Mutating a nanobody against a DUF1330 protein

The target is a DUF1330 domain-containing protein from Hyphomicrobiales.

Target sequence: MPAYVVIEVEVTEPAAYEEYRSQVPATIQKHGGKPLARGFTERLEGDTPFDRMSVIEFPDAETARTWFGSDEVRILNAMRQKSARSSAKLIVPS

Starting nanobody, numbered sequentially along the chain: QVQLQESGGGLVQAGGSLRLSCTYSGQTFSIDAIGWFRQAPGKERETVATIYWIGDYTQYADAVKGRFTISRDNAKDTVYLEMNSLKPEDTAVYYCASRDESGWDLDYTNWGQGTQVTVSS

In silico complex, binder last:
Amino acid sequence: MPAYVVIEVEVTEPAAYEEYRSQVPATIQKHGGKPLARGFTERLEGDTPFDRMSVIEFPDAETARTWFGSDEVRILNAMRQKSARSSAKLIVPS
Amino acid sequence: QVQLQESGGGLVQAGGSLRLSCTYSGQTFSIDAIGWFRQAPGKERETVATIYWIGDYTQYADAVKGRFTISRDNAKDTVYLEMNSLKPEDTAVYYCASRDESGWDLDYTNWGQGTQVTVSS
């Protein structure tokens, strides 16, 4: 069953964030992920700072965890955290 | 759809100045960056300068740093490239292009028609 990674950001350091985002797509493809949606978000409700969101589909939760925890992506995740306020969540299929 | 239109090109002597304009219209709410690119005859197209919508952060190619300035005027839906201290090697067709936040591969997907800049010695 597919699993989904949802990443939300508010960019705080544009140059560093651009360096991060330029490298991520190749890692998604390498691990068999499929980009579903991304874009600026409109706040319908709530008081979070995030104004950008990405949704990435993986074949299963194990694959999503392997991608997120890989050495290459851990470096990129650190870059994201230094350049943006951000959360990343995994929707685990039941 | 985003539409882009360049203007302001022309013939100028070395050491001179020009200002290019890139007016954008259509579904512009998705734009996250506009770049200026140039292509000289027999050469590959290269990035000249980029302005990102967040913070109006700018980047420049090494060859134009200190001479060119990219800026944005939101009221006029226009991005400018001010080119000073022009050199014959700056001769090229200049294009503006936009990148959408919704894109995954960071490609510039909407392009203008281009405007010729010719710098004579």

Every structure and every effect on binding described here is a computed prediction, not a measurement.

1. Problem: What do the binder mutations Ile31Ala in CDR1 and Ile54Leu in CDR2 do? Solution: Predicted affinity falls, so the starting design remains the parent sequence. Ile31 only grazes target Phe40, while Ile54 rests against target Val11, Pro14 and Arg52. Leucine branches differently and may fit that patch poorly, but the variant cannot be placed reliably, and either mutation could be responsible.

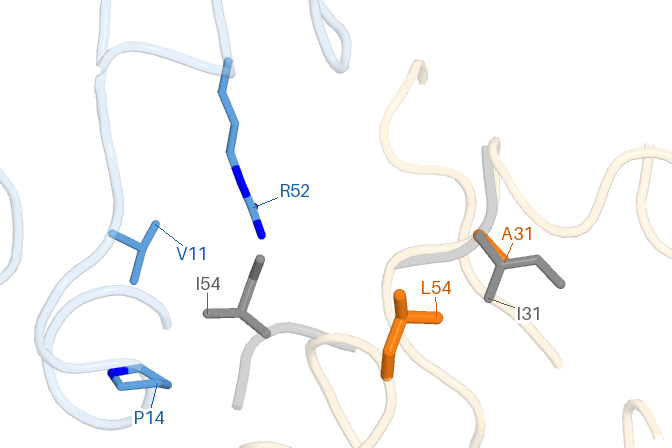
Ile54Leu and Ile31Ala laid onto the earlier pose near target Val11, Pro14 and Arg52, with old side chains gray, new ones orange and target residues blue. These views use one predicted model apiece and draw its polar contacts as dashes; the text counts only contacts that most of the models share.

2. Problem: How do Tyr52Phe and Ile54Val in CDR2 fare? Solution: They are expected to help, and both enter the parent sequence. Phe52 keeps the contact with target Glu18 without a hydroxyl. The smaller Val54, still beta-branched, holds target Val11 and Pro14 but leaves Arg52. These contacts do not explain the gain.

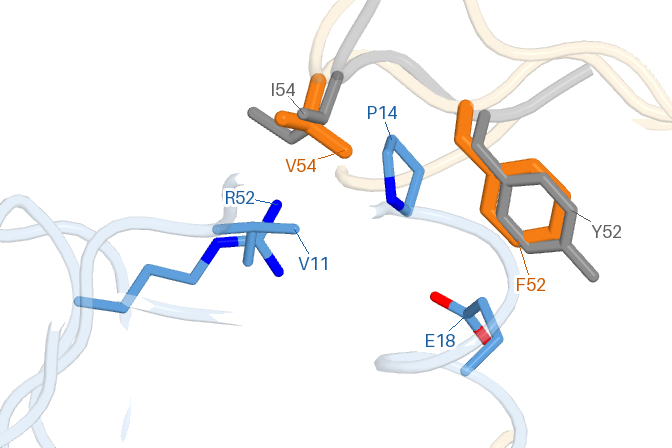
Ile54Val and Tyr52Phe with target Val11, Pro14, Glu18 and Arg52.

3. Problem: What follows from Arg99Tyr and Leu106Glu in CDR3? Solution: Predicted affinity falls sharply, and the parent sequence stays. Arg99 forms a salt bridge with target Glu18, despite lying near the positive target Arg21, and Leu106 leans on target Arg21 and Ser22. No trustworthy pose emerges, but tyrosine cannot supply that bridge, and target Glu18 might repel the new glutamate.

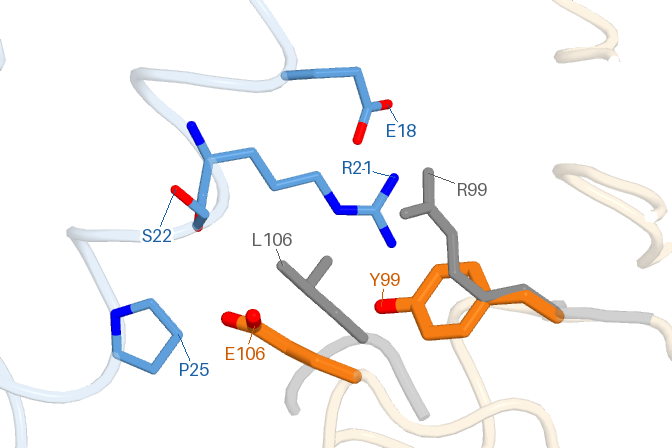
Leu106Glu and Arg99Tyr laid onto the earlier pose near target Glu18, Arg21, Ser22 and Pro25.

4. Problem: What about Glu101Asp, Ser102Tyr and Asp105Ser in CDR3? Solution: Predicted affinity rises, and all three are carried forward. The shorter Asp101 keeps salt bridges to target Arg38 and Arg52 but loses the one to Arg21. Tyr102 lies against target Ala37, whereas serine only brushed target Arg38 and Gly39. Ser105 gains a backbone hydrogen bond with target Arg21, where aspartate had no steady partner. Other contacts shift too: binder Trp53 meets target Phe40, and binder Val54 trades target Pro14 for Arg52. The added packing may help, but no single mutation can be credited.

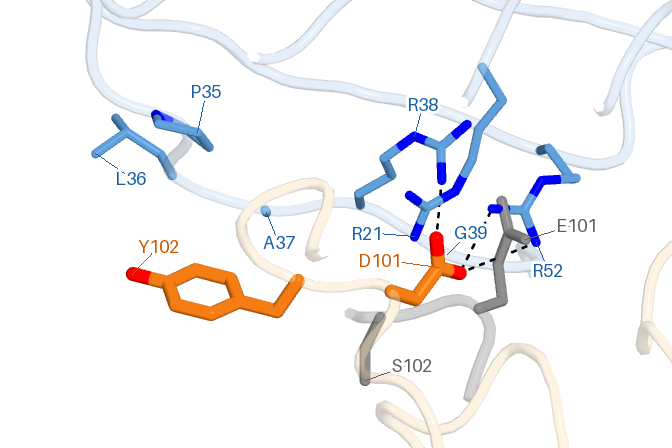
Glu101Asp and Ser102Tyr with target Arg21, Ala37, Arg38 and Arg52.

5. Problem: How does CDR2 respond to Phe52Glu, Trp53Tyr and Tyr57Lys? Solution: The set is expected to hurt badly and is dropped. In the parent sequence, Phe52 touches target Glu18, Trp53 meets target Phe40, and Tyr57 covers target Pro14 and Ala15. The variant's placement is uncertain, but swapping rings for charges plausibly costs packing and puts an acid beside target Glu18.

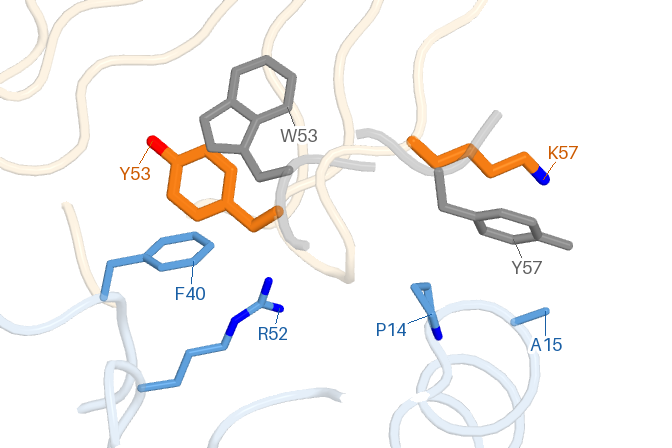
Trp53Tyr and Tyr57Lys with target Pro14, Ala15, Phe40 and Arg52.

6. Problem: What happens when Trp53Tyr is paired with Arg99Gly? Solution: Predicted affinity falls steeply, so neither is kept. Tyrosine offers target Phe40 a smaller ring, and glycine has no side chain to pair with target Glu18 or lie along target Arg21. Either loss could matter, though there is no dependable pose to check.

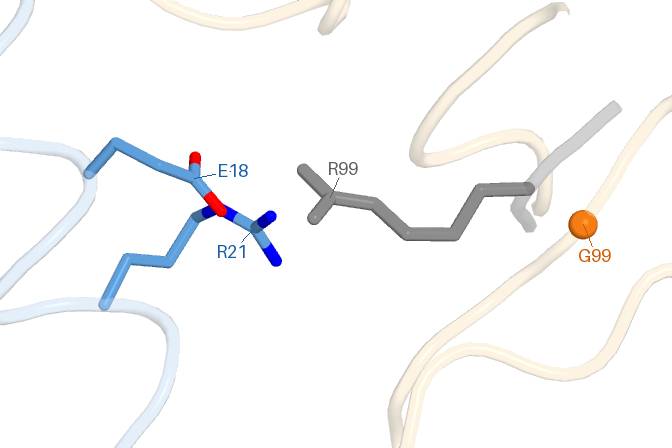
Arg99Gly with target Glu18 and Arg21.

7. Problem: What does Leu106Val in CDR3 do alone? Solution: It is expected to help and joins the parent sequence. Leucine touches target Ser22 and Pro25, while valine keeps only Pro25. Meanwhile binder Asp101 gains a salt bridge to target Arg21, binder Trp104 hydrogen-bonds to the backbone of target Ala37, and binder Val54 reaches target Phe40. A compact nonpolar side chain may let the loops settle better.

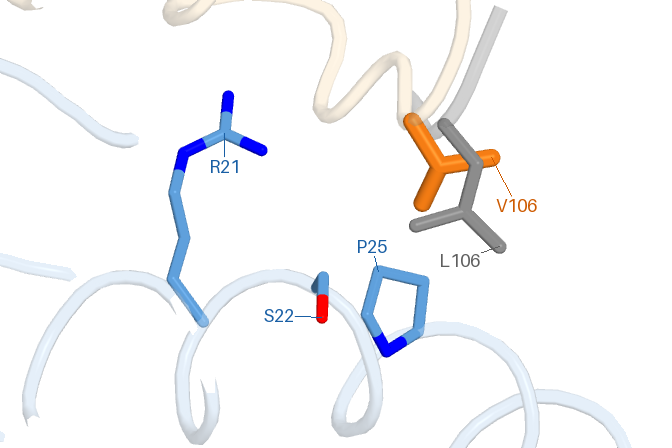
Leu106Val with target Arg21, Ser22 and Pro25.

8. Problem: What is the effect of Phe52Tyr, Arg99Tyr and Ser105Arg? Solution: A large fall in predicted affinity leaves the parent sequence unchanged. Tyr52 restores a hydroxyl to the ring that meets target Glu18, Tyr99 removes the charge paired with that glutamate, and Arg105 adds a positive charge at a position bonded to target Arg21. Poorer charge matching is a possible cause, but the new contacts are unresolved.

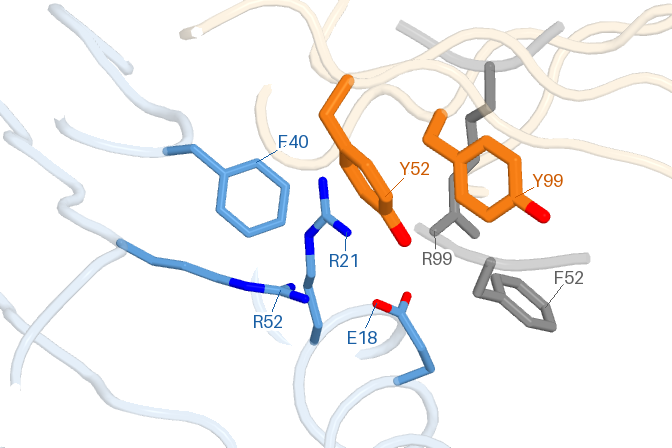
Arg99Tyr and Phe52Tyr with target Glu18, Arg21, Phe40 and Arg52.

9. Problem: How does Gly55Asn in CDR2 fare? Solution: Predicted affinity holds about level, and glycine stays. Asparagine rests on target Pro14, which glycine hardly reaches, but binder Val54 loses its contact with target Arg52, among other shifts. The gains and losses may cancel.

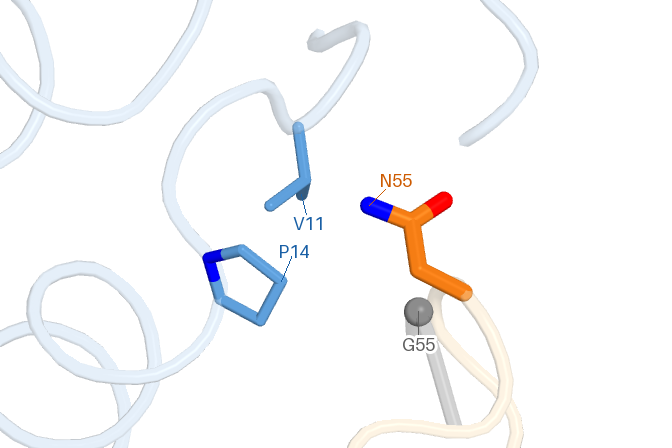
Gly55Asn with target Val11 and Pro14.

10. Problem: What does Arg99Lys do alone? Solution: Predicted affinity falls a long way, and arginine is retained. Lysine loses both the salt bridge to target Glu18 and the packing against target Arg21, yet stays near the latter's like charge. Binder Asp101 also loses its bridge to target Arg21. This step suggests that positive charge is not enough without arginine's reach and flat guanidinium group.

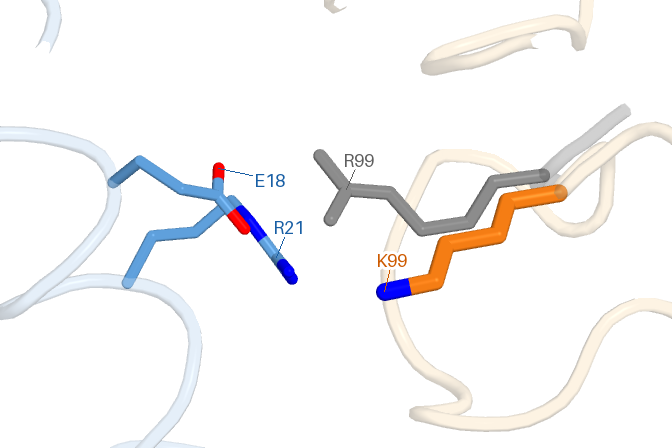
Arg99Lys with target Glu18 and Arg21.

11. Problem: What comes of Phe52Trp, Gly55Pro and Arg99Leu? Solution: They are expected to hurt greatly and are discarded. Tryptophan enlarges the ring beside target Glu18, proline stiffens the loop near target Pro14, and leucine cannot form arginine's salt bridge. The complex is not modelled reliably, and these possible causes cannot be separated.

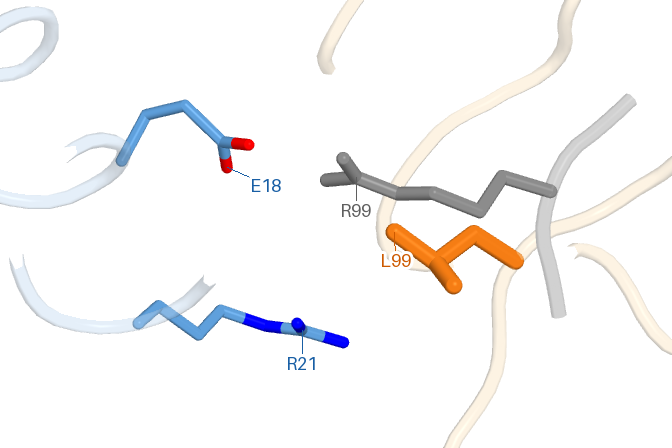
Arg99Leu with target Glu18 and Arg21.

12. Problem: How do Phe52Leu, Asp100Leu and Asp101Ser act together? Solution: Predicted affinity falls heavily, so the parent sequence stands. Leu52 only skims target Pro14 and Glu18, where phenylalanine lay against the glutamate, and position 100 hardly touches target Arg21 before or after. Ser101 sits on target Gly39 and Phe40 but forfeits the salt bridges to target Arg21, Arg38 and Arg52. Lost charge pairing and weaker CDR2 packing may both contribute.

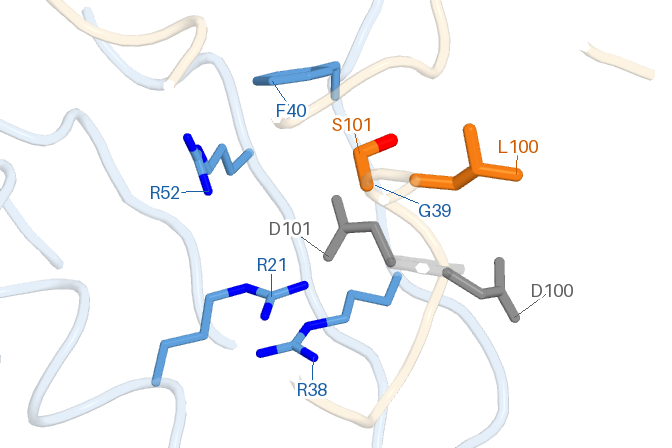
Asp101Ser and Asp100Leu with target Arg21, Arg38, Gly39, Phe40 and Arg52.

13. Problem: What if Gly55Asn comes with Val106Asp? Solution: The pair is expected to hurt severely and is not adopted. Asn55 again meets target Pro14, while Asp106 leaves target Pro25 for Ser22 and lies near the negative target Glu18. Since Gly55Asn alone is about neutral in step 9, the aspartate is the likelier cause, probably through repulsion and lost nonpolar contact.

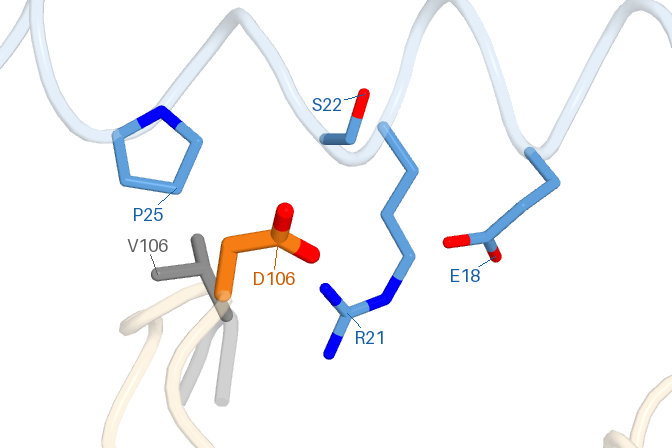
Val106Asp with target Glu18, Arg21, Ser22 and Pro25.

14. Problem: What is the result of Arg99His? Solution: Predicted affinity falls far below that of the parent sequence, which is kept. No convincing pose is found. Histidine is shorter than arginine and mostly uncharged, so it probably cannot replace the bridge to target Glu18.

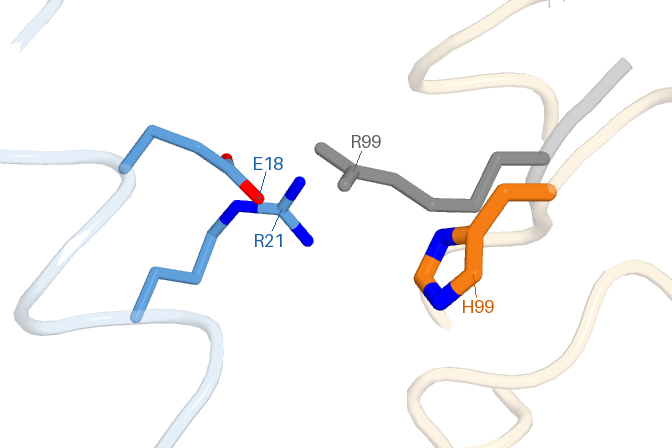
Arg99His with target Glu18 and Arg21.

15. Problem: What do Phe52Tyr, Arg99Glu and Tyr102Leu bring? Solution: They are expected to hurt considerably, and none is carried forward. Tyr52 adds a hydroxyl near target Glu18, Glu99 reverses the charge facing it, and Leu102 removes the ring on target Ala37. Repulsion between the glutamates is plausible, but the variant's position is too uncertain to confirm it.

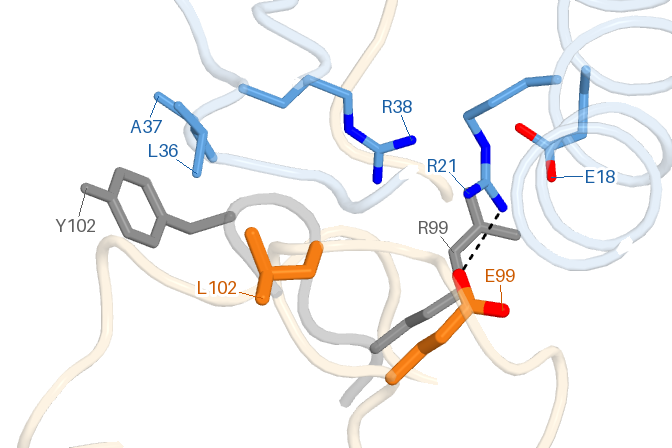
Arg99Glu and Tyr102Leu with target Glu18, Arg21 and Ala37.

16. Problem: How does Asp101Gln fare alone? Solution: Predicted affinity falls sharply, and aspartate stays. Glutamine lies against target Arg38 and makes a backbone hydrogen bond with it, but the salt bridges to target Arg21, Arg38 and Arg52 vanish. Binder Trp104 also loses its hold on target Ala37 and Arg38. A neutral polar group seems a poor substitute for an acid among these arginines.

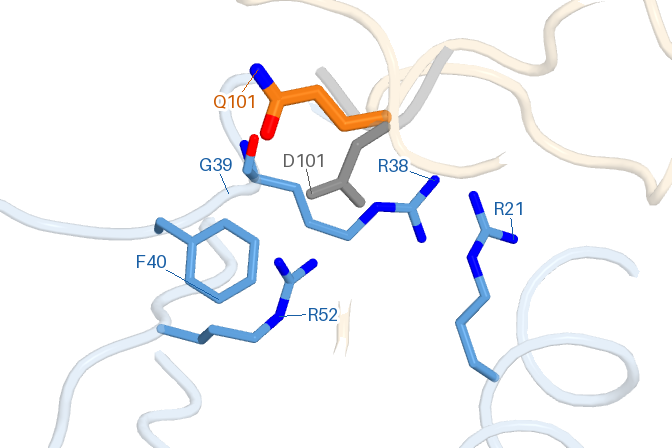
Asp101Gln with target Arg21, Arg38 and Arg52.

17. Problem: What happens with Val54Ile and Arg99Lys? Solution: Together they are expected to hurt badly, and both are rejected. Isoleucine adds bulk where valine meets target Val11, Phe40 and Arg52, but no reliable pose shows how it fits. Arg99Lys alone is costly in step 10 and could account for the loss.

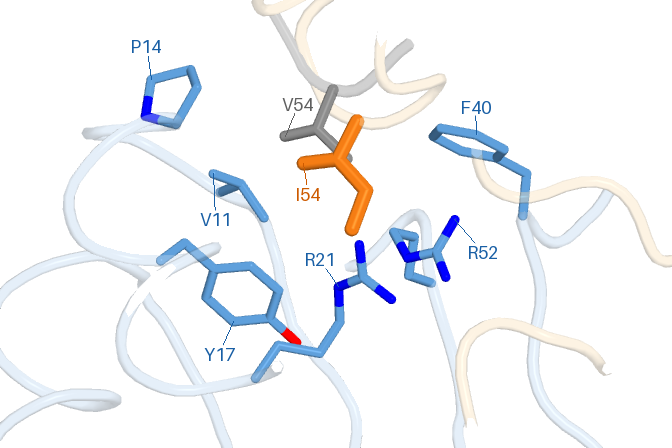
Val54Ile with target Val11, Pro14, Phe40 and Arg52.

The best design comes from step 7 and carries Tyr52Phe, Ile54Val, Glu101Asp, Ser102Tyr, Asp105Ser and Leu106Val. Its predicted affinity is far above that of the starting design, and its interface is modelled with moderate confidence.

Final sequence: QVQLQESGGGLVQAGGSLRLSCTYSGQTFSIDAIGWFRQAPGKERETVATIFWVGDYTQYADAVKGRFTISRDNAKDTVYLEMNSLKPEDTAVYYCASRDDYGWSVDYTNWGQGTQVTVSS

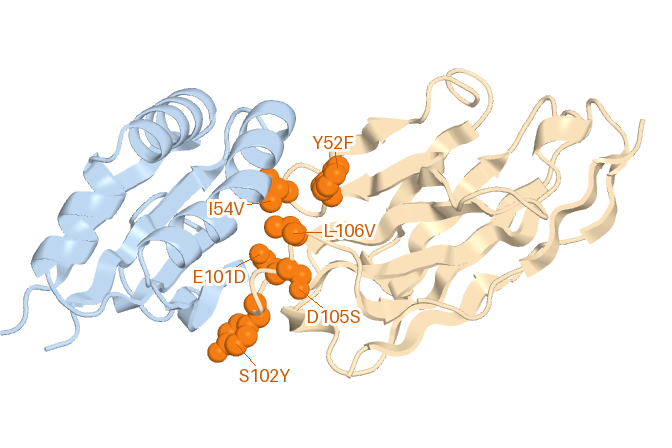
The final complex, with the target pale blue, the binder pale orange and side chains that differ from the start as orange spheres.

Against this target, the predictions favor a CDR3 with matched charges: Arg99 for target Glu18, and Asp101 for target Arg21, Arg38 and Arg52. They also favor a compact, nonpolar Val106 against target Pro25. Binder Trp104 spans target Ile28, Pro35, Ala37, Arg38, Ser54 and Ile56, and binder Asp32 pairs with target Arg21, though neither position is tested by mutation.

In CDR2, the favored design has aromatic rings at 52, 53 and 57 and a small branched residue at 54. Binder Phe52, Val54, Tyr102 and Ser105 are supported only as parts of combined mutations. The predictions argue against replacing Arg99, even with lysine, neutralizing position 101, placing an acid at 106, or trading several CDR2 rings for charged residues.